Researcher: The target is a post-transcriptional regulator from Atopococcus tabaci, possibly a single domain of it, and the binder is a nanobody.

Target sequence: MTVPLDRDYPMYQDWLKLKASEFTRLGYAKINEKDLWEYLFTYRWKKGRPKRYHQAVKEIMRITVNDYFNFETIKAQVYDVKPMNELDLEGLI

Starting nanobody: QVQLVESGGGLVQAGDSLRLACAASGITLDDYAVGWFRQAPGKEREYIARITRVMGSTYYADSVKGRYTISRDNAKNTAYLQMNSLKPEDTANYYCAASEYSVWYSSPSAYNYWGQGTQVTVSS

Modelled complex:
């Protein structure tokens, strides 16, 4: 199962690809559109995503490389401590 | 067609070291996060180690921390698990797995591709 299979992902996918291309031009080619969605879906928008499409797009276009690196560092520490066991509903398929 | 093929398993004695390899074909492994899992008879599959795709950071389950080291060699399209100070409770079938995602590594459902496993047996 994959987290990016949220129903809203296709709606933002082209914008995420555009942001990922910006990261590539900055020298960070390994960060792709699915990584940016993972950042938004599981972290930035965990407590609520923007209600308006245009507001969501604005947040996507403001993502920085440092935002993503901080997310990966924080998320890895949390999942190392077994938050995934408490989220077994997404893994119990 | 994607394949992950584990190798390097076998029968060893407690205290020994063993290095597992996970050779990939059909994908460029550098574009994937890699995880190692193990399954002992009668137990659920256990996450043991991962290396992230973007940062290359490594993380370990507490049961193996300090004894196991995950790495990859992109030129050989291969990931490795170095296992030191092996104990009888490390006896299991060891699986490598690859994921498109950077973060969701402790759940087997986060992995897109799996190897068929290599058996490690540690005798006392």
């Amino acid at each position: 199962m994959t987290v990016p299979l949220d129903r809203d992902y296709p709606m933002y996918q082209d914008w995420l690809k555009l942001k990922a291309s910006e990261f590539t031009r900055l020298g960070y080619a390994k960060i792709n559109e699915k990584d940016l969605w993972e950042y938004l879906f599981t972290y930035r928008w965990k407590k609520g995503r923007p209600k308006r499409y245009h507001q969501a797009v604005k947040e996507i276009m403001r993502i920085t490389v440092n935002d993503y690196f901080n997310f990966e560092t924080i998320k890895a520490q949390v999942y190392d401590v077994k938050p995934m066991n408490e989220l077994d509903l997404e893994g119990l398929i | 067609q994607v394949q992950l093929v584990e190798s390097g398993g076998g029968l060893v004695q407690a205290g020994d070291s063993l290095r597992l390899a996970c050779a990939a074909s059909g994908i460029t492994l550098d574009d994937y996060a890699v995880g190692w899992f193990r399954q002992a008879p009668g137990k659920e599959r256990e996450y043991i180690a991962r290396i992230t795709r973007v940062m290359g950071s490594t993380y370990y389950a507490d049961s193996v921390k300090g004894r196991y080291t995950i790495s990859r060699d992109n030129a050989k399209n291969t990931a490795y698990l170095q296992m030191n100070s092996l104990k009888p409770e490390d006896t299991a079938n060891y699986y490598c797995a690859a994921s498109e995602y950077s973060v969701w590594y402790s759940s087997p459902s986060a992995y897109n591709y799996w190897g068929q496993g290599t058996q490690v047996t540690v005798s006392s």

What is the site like?

Modeller: It is largely helical, with acidic target residues such as D35, E38, E72 and D80, aromatics such as Y68, F69, F71 and Y79, and loop residues including K30, I31 and M84. Numbering is sequential along each chain, without an antibody scheme. All structures and binding effects here are computed predictions, not experimental findings.

Researcher: Following D30→E/S106→K, in CDR1 and CDR3, how does the binder compare with the starting design?

Modeller: It is predicted to bind comparably, so neither edit is kept. The starting design cannot be placed reliably on the target. In the variant, E30 forms a salt bridge with target K30 and K106 rests against target D80, but these contacts bring no clear advantage.

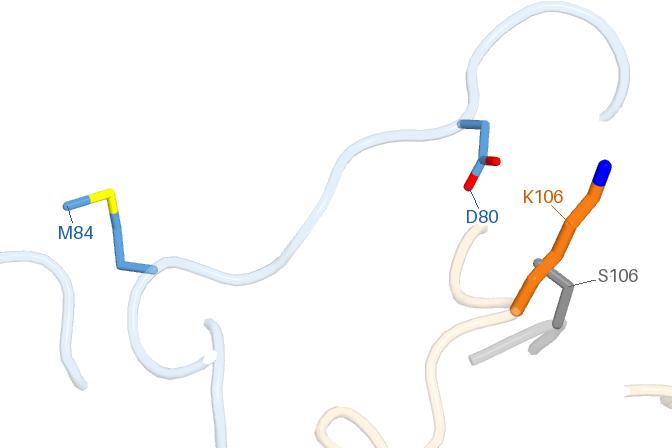
Binder edit S106→K near target D80 and M84, with the old side chain gray, the new one orange and target residues blue. Each close-up shows one of several predicted models, with close polar atoms joined by dashes; the text goes by what most predictions agree on, which may be fewer bonds.

Researcher: What's the likely effect of R53→S, in CDR2?

Modeller: Likely a loss in binding, so arginine stays. A long, positive side chain becomes a short, neutral one, but neither version has a dependable pose, so contacts cannot explain the loss.

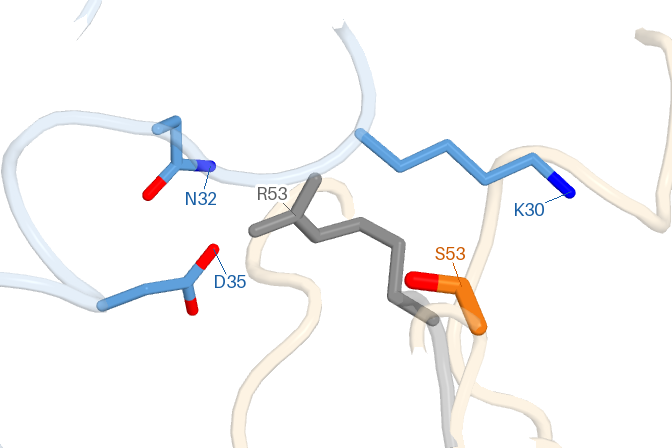
Binder edit R53→S with target K30, N32 and D35.

Researcher: Is S109→I, in CDR3, deleterious to binding?

Modeller: No, it is predicted to be neutral. Where the starting design has no settled position, the variant lays I109 against target L92. That is a reasonable hydrophobic pairing, yet the starting design remains the best design so far.

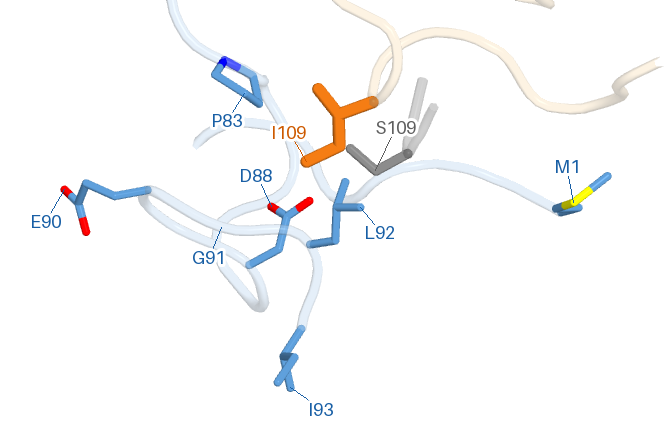
Binder edit S109→I with target residues including P83, D88 and L92.

Researcher: How does the binder compare after V103→T, also in CDR3?

Modeller: Its predicted binding is comparable, and valine stays. Threonine keeps the branched shape while replacing a methyl with a hydroxyl. With both poses uncertain, there is no telling what that hydroxyl meets.

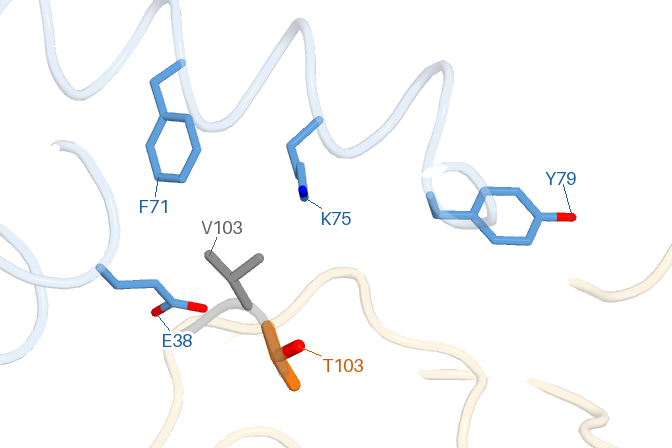
Binder edit V103→T with target E38, F71, K75 and Y79.

Researcher: What should we expect from R50→K, in CDR2?

Modeller: A predicted gain in binding, making this the best design so far. The previously unplaced binder now has a credible pose, with K50 lying against target A76 and hydrogen bonding to its backbone. Both side chains are positive, so lysine's smaller tip may fit here better than arginine's broad guanidinium group.

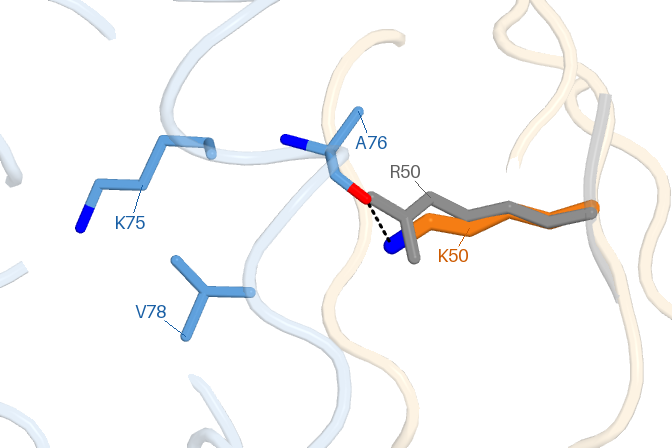
Binder edit R50→K with target K75, A76 and V78, the old binder laid onto the new pose.

Researcher: With K50 in place, is S102→K in CDR3 deleterious?

Modeller: Yes, it is predicted to be deleterious, and is dropped. Binder S102 hydrogen bonds to target Y68, whereas the lysine variant has no reliable pose. A small hydroxyl probably suits this spot better than a long, charged chain, despite the site's acidic residues.

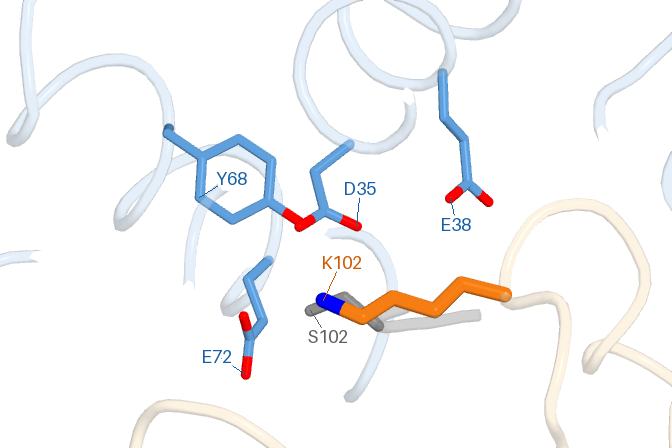
Binder edit S102→K with target D35, E38, Y68 and E72, the variant laid onto the earlier design's pose.

Researcher: Following Y101→R, next door in CDR3, how does the binder compare with the best design so far?

Modeller: It is predicted to bind better, and R101 joins K50. The tyrosine hydrogen bonds to target T2, at both backbone and side chain, and leans on target T2 and E38. Arginine retains only the packing against T2, so direct contacts don't explain the gain. Its positive charge may suit the acidic surroundings.

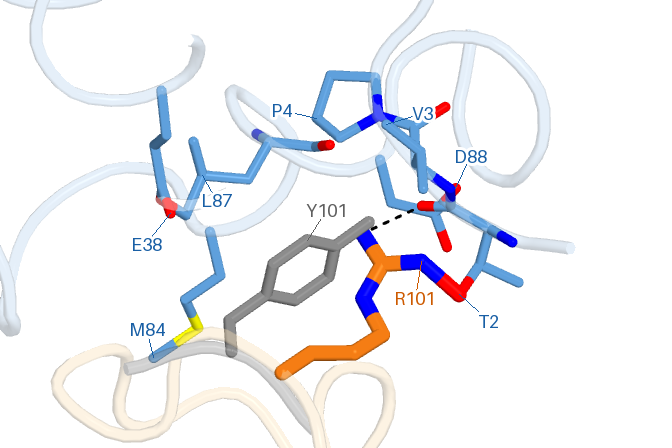
Binder edit Y101→R with target residues including T2, E38 and D88.

Researcher: What's the likely effect of Y105→D, in CDR3?

Modeller: A predicted loss in binding, so it isn't kept. The tyrosine only grazes target E38 and K75, and the aspartate just brushes target Y79. Such faint contacts say little, but adding negative charge near an acidic surface could cause repulsion.

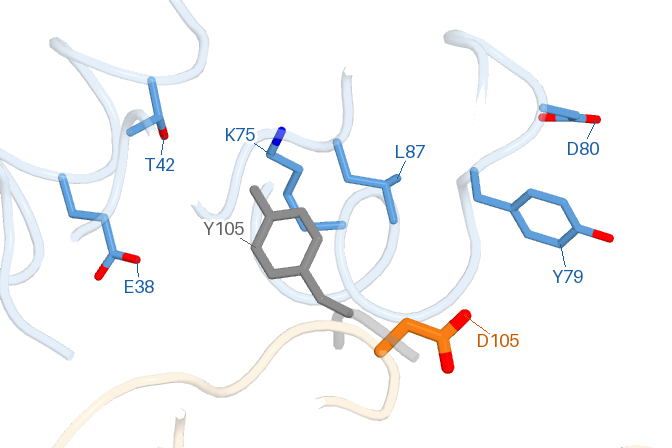
Binder edit Y105→D with target residues including E38, K75, Y79 and D80.

Researcher: Back in CDR2, is R53→D deleterious?

Modeller: Yes, severely so in the prediction, and it is rejected. In the best design so far, R53 forms a salt bridge with target D35 and hydrogen bonds to the backbone of target K30. With aspartate, no convincing pose remains, plausibly because a like charge now faces D35.

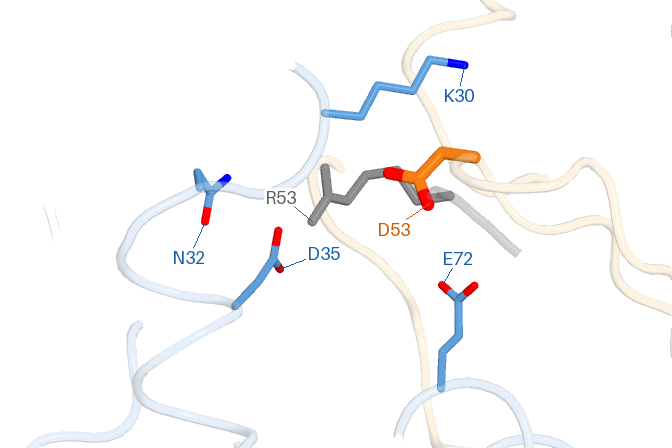
Binder edit R53→D with target K30, N32, D35 and E72, the variant laid onto the earlier design's pose.

Researcher: And with R53→T, how does the binder compare?

Modeller: It is predicted to bind far worse, so R53 stays. The arginine's links to target D35 and K30 again give way to an uncertain pose. Threonine is uncharged, so repulsion cannot be the whole explanation. The position seems to need arginine's reach and positive charge.

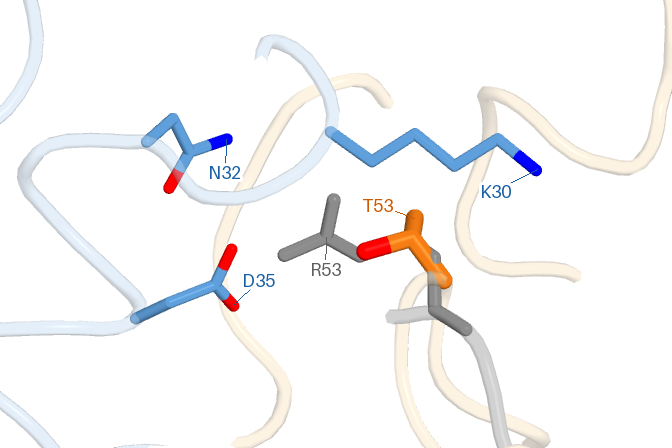
Binder edit R53→T with target K30, N32 and D35.

Researcher: What's the likely effect of Y59→I/S106→N, in CDR2 and CDR3?

Modeller: Likely no real change in predicted binding, and neither is carried forward. Binder Y59 sits against target A76 and Q77, while isoleucine reaches only A76. Binder position 106 trades a glancing contact with target D80 for packing against target Y79. Elsewhere, binder Y105 gains contact with target P83, but K50 loses the salt bridge it has by now with target D80, and R101 leaves target T2. These changes may cancel out.

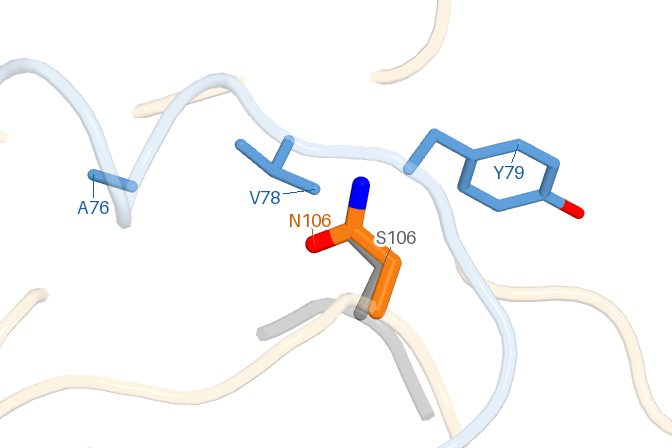
Binder edit S106→N with target A76, V78 and Y79, the old binder laid onto the new pose.

Researcher: Is A33→S/S106→G, in CDR1 and CDR3, deleterious?

Modeller: No, it is predicted to be advantageous, and both edits are kept. Binder position 33 has no lasting target contact before or after, and glycine gives up serine's slight touch on target D80. Meanwhile, binder S102 gains a hydrogen bond to target E72. The benefit may be indirect, through loop shape, and cannot be assigned to either edit alone.

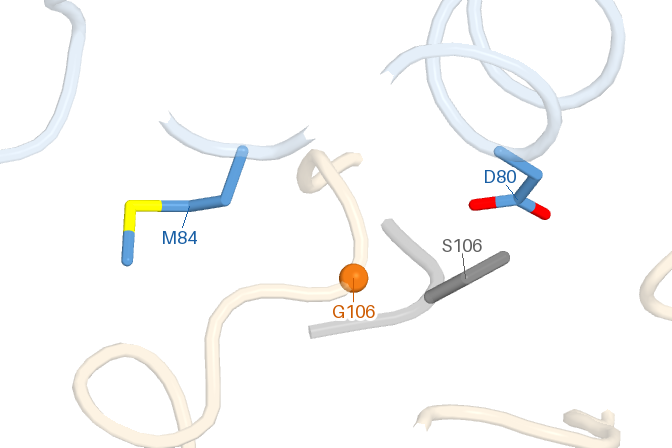
Binder edit S106→G with target D80 and M84.

Researcher: Following Y105→G, in CDR3, how does the binder compare with that design?

Modeller: It is predicted to bind better and becomes the best design so far. At this stage the tyrosine rests on target Y79 and L89, while glycine only skims target D80, so contacts don't account for the gain. Adjacent glycines may let CDR3 bend more comfortably. Aspartate fares worse here in an earlier design, which suggests that simply removing the ring isn't enough.

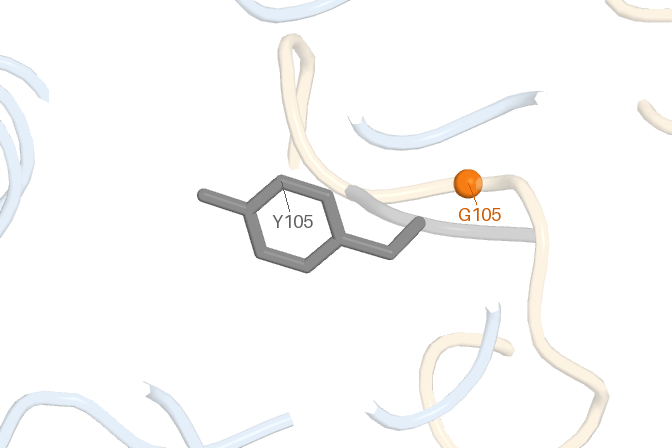
Binder edit Y105→G, the old binder laid onto the new pose, with no target residue close enough to be drawn.

Researcher: What should we expect from D30→Q/R101→T, in CDR1 and CDR3?

Modeller: A large predicted loss in binding, so both are discarded. Binder D30 has a salt bridge and a backbone hydrogen bond with target K30, and binder R101 now pairs with target E38. The variant neutralizes both binder charges and cannot be placed with confidence. Losing those pairings is a plausible cause, though this step doesn't separate the edits.

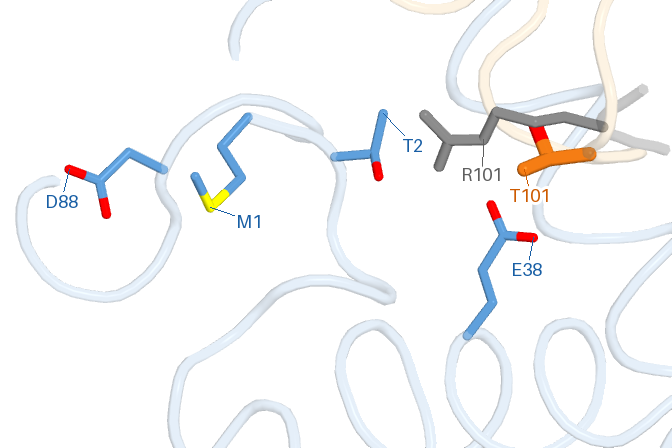
Binder edit R101→T with target M1, T2, E38 and D88.

Researcher: Is V54→L, in CDR2, deleterious?

Modeller: Yes, it is predicted to be strongly deleterious, and valine stays. Binder V54 nestles against target I31 and Y68, while the leucine variant lacks a trustworthy pose. Both are hydrophobic, so leucine's extra length and different branching probably fit the space poorly.

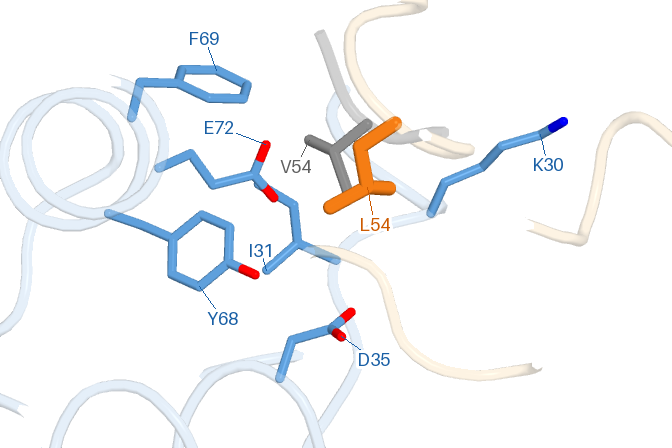
Binder edit V54→L with target residues including I31, Y68 and F69.

Researcher: With R53→S applied to the best design so far, how does the binder compare?

Modeller: It is predicted to bind far worse, and the edit is dropped. This CDR2 arginine still holds target D35 and the backbone of target K30, and with serine the placement becomes unreliable. Like aspartate and threonine, serine presumably lacks the length and positive charge to stand in.

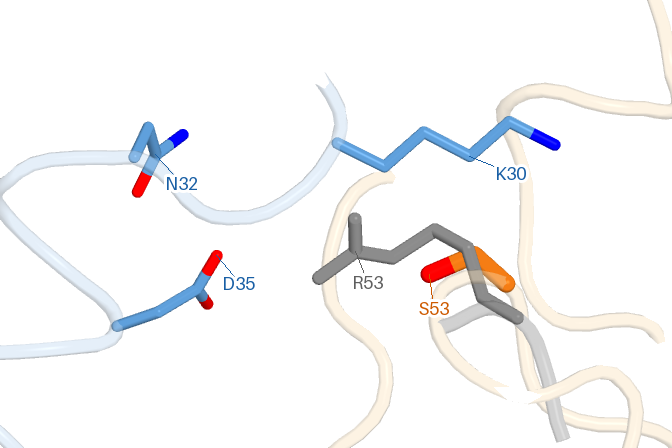
Binder edit R53→S with target K30, N32 and D35.

Researcher: Which design is best overall?

Modeller: The one carrying A33→S/R50→K/Y101→R/Y105→G/S106→G. It is predicted to bind far better than the start, with moderate confidence in its modelled interface.

Final nanobody: QVQLVESGGGLVQAGDSLRLACAASGITLDDYSVGWFRQAPGKEREYIAKITRVMGSTYYADSVKGRYTISRDNAKNTAYLQMNSLKPEDTANYYCAASERSVWGGSPSAYNYWGQGTQVTVSS

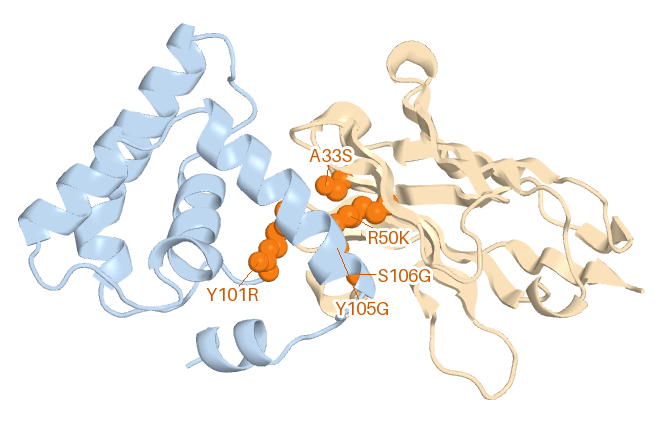
The whole final complex, with the target pale blue, the binder pale orange and side chains that differ from the start as orange spheres.

Researcher: So what does this target want from a binder?

Modeller: The predictions favor complementary charges around a closely fitted hydrophobic patch. Binder R53, paired with target D35, has the strongest support. They also favor lysine at binder position 50, facing target D80, and arginine at 101, facing target E38. Binder D30 pairs with target K30, though its contribution is never isolated.

For packing, they favor a compact valine at binder position 54, against target I31 and Y68. Binder M55 meets target F69 and E72, binder Y59 covers target A76, Q77 and D80, and binder V103 and W104 together span a patch including target F71, Y79 and M84. Small hydroxyl side chains at binder T52 and S102 hydrogen bond to target E72, and framework Y47 does so to target D80. Of these, Y47, T52, M55 and W104 are never edited, so their roles rest on the modelled structure alone.

Glycine is favored at binder position 105, as is G106 together with S33, perhaps for loop shape. The predictions argue against short side chains at binder position 53, leucine at 54, lysine at 102, aspartate at 105, and removing the charges at 30 and 101 together.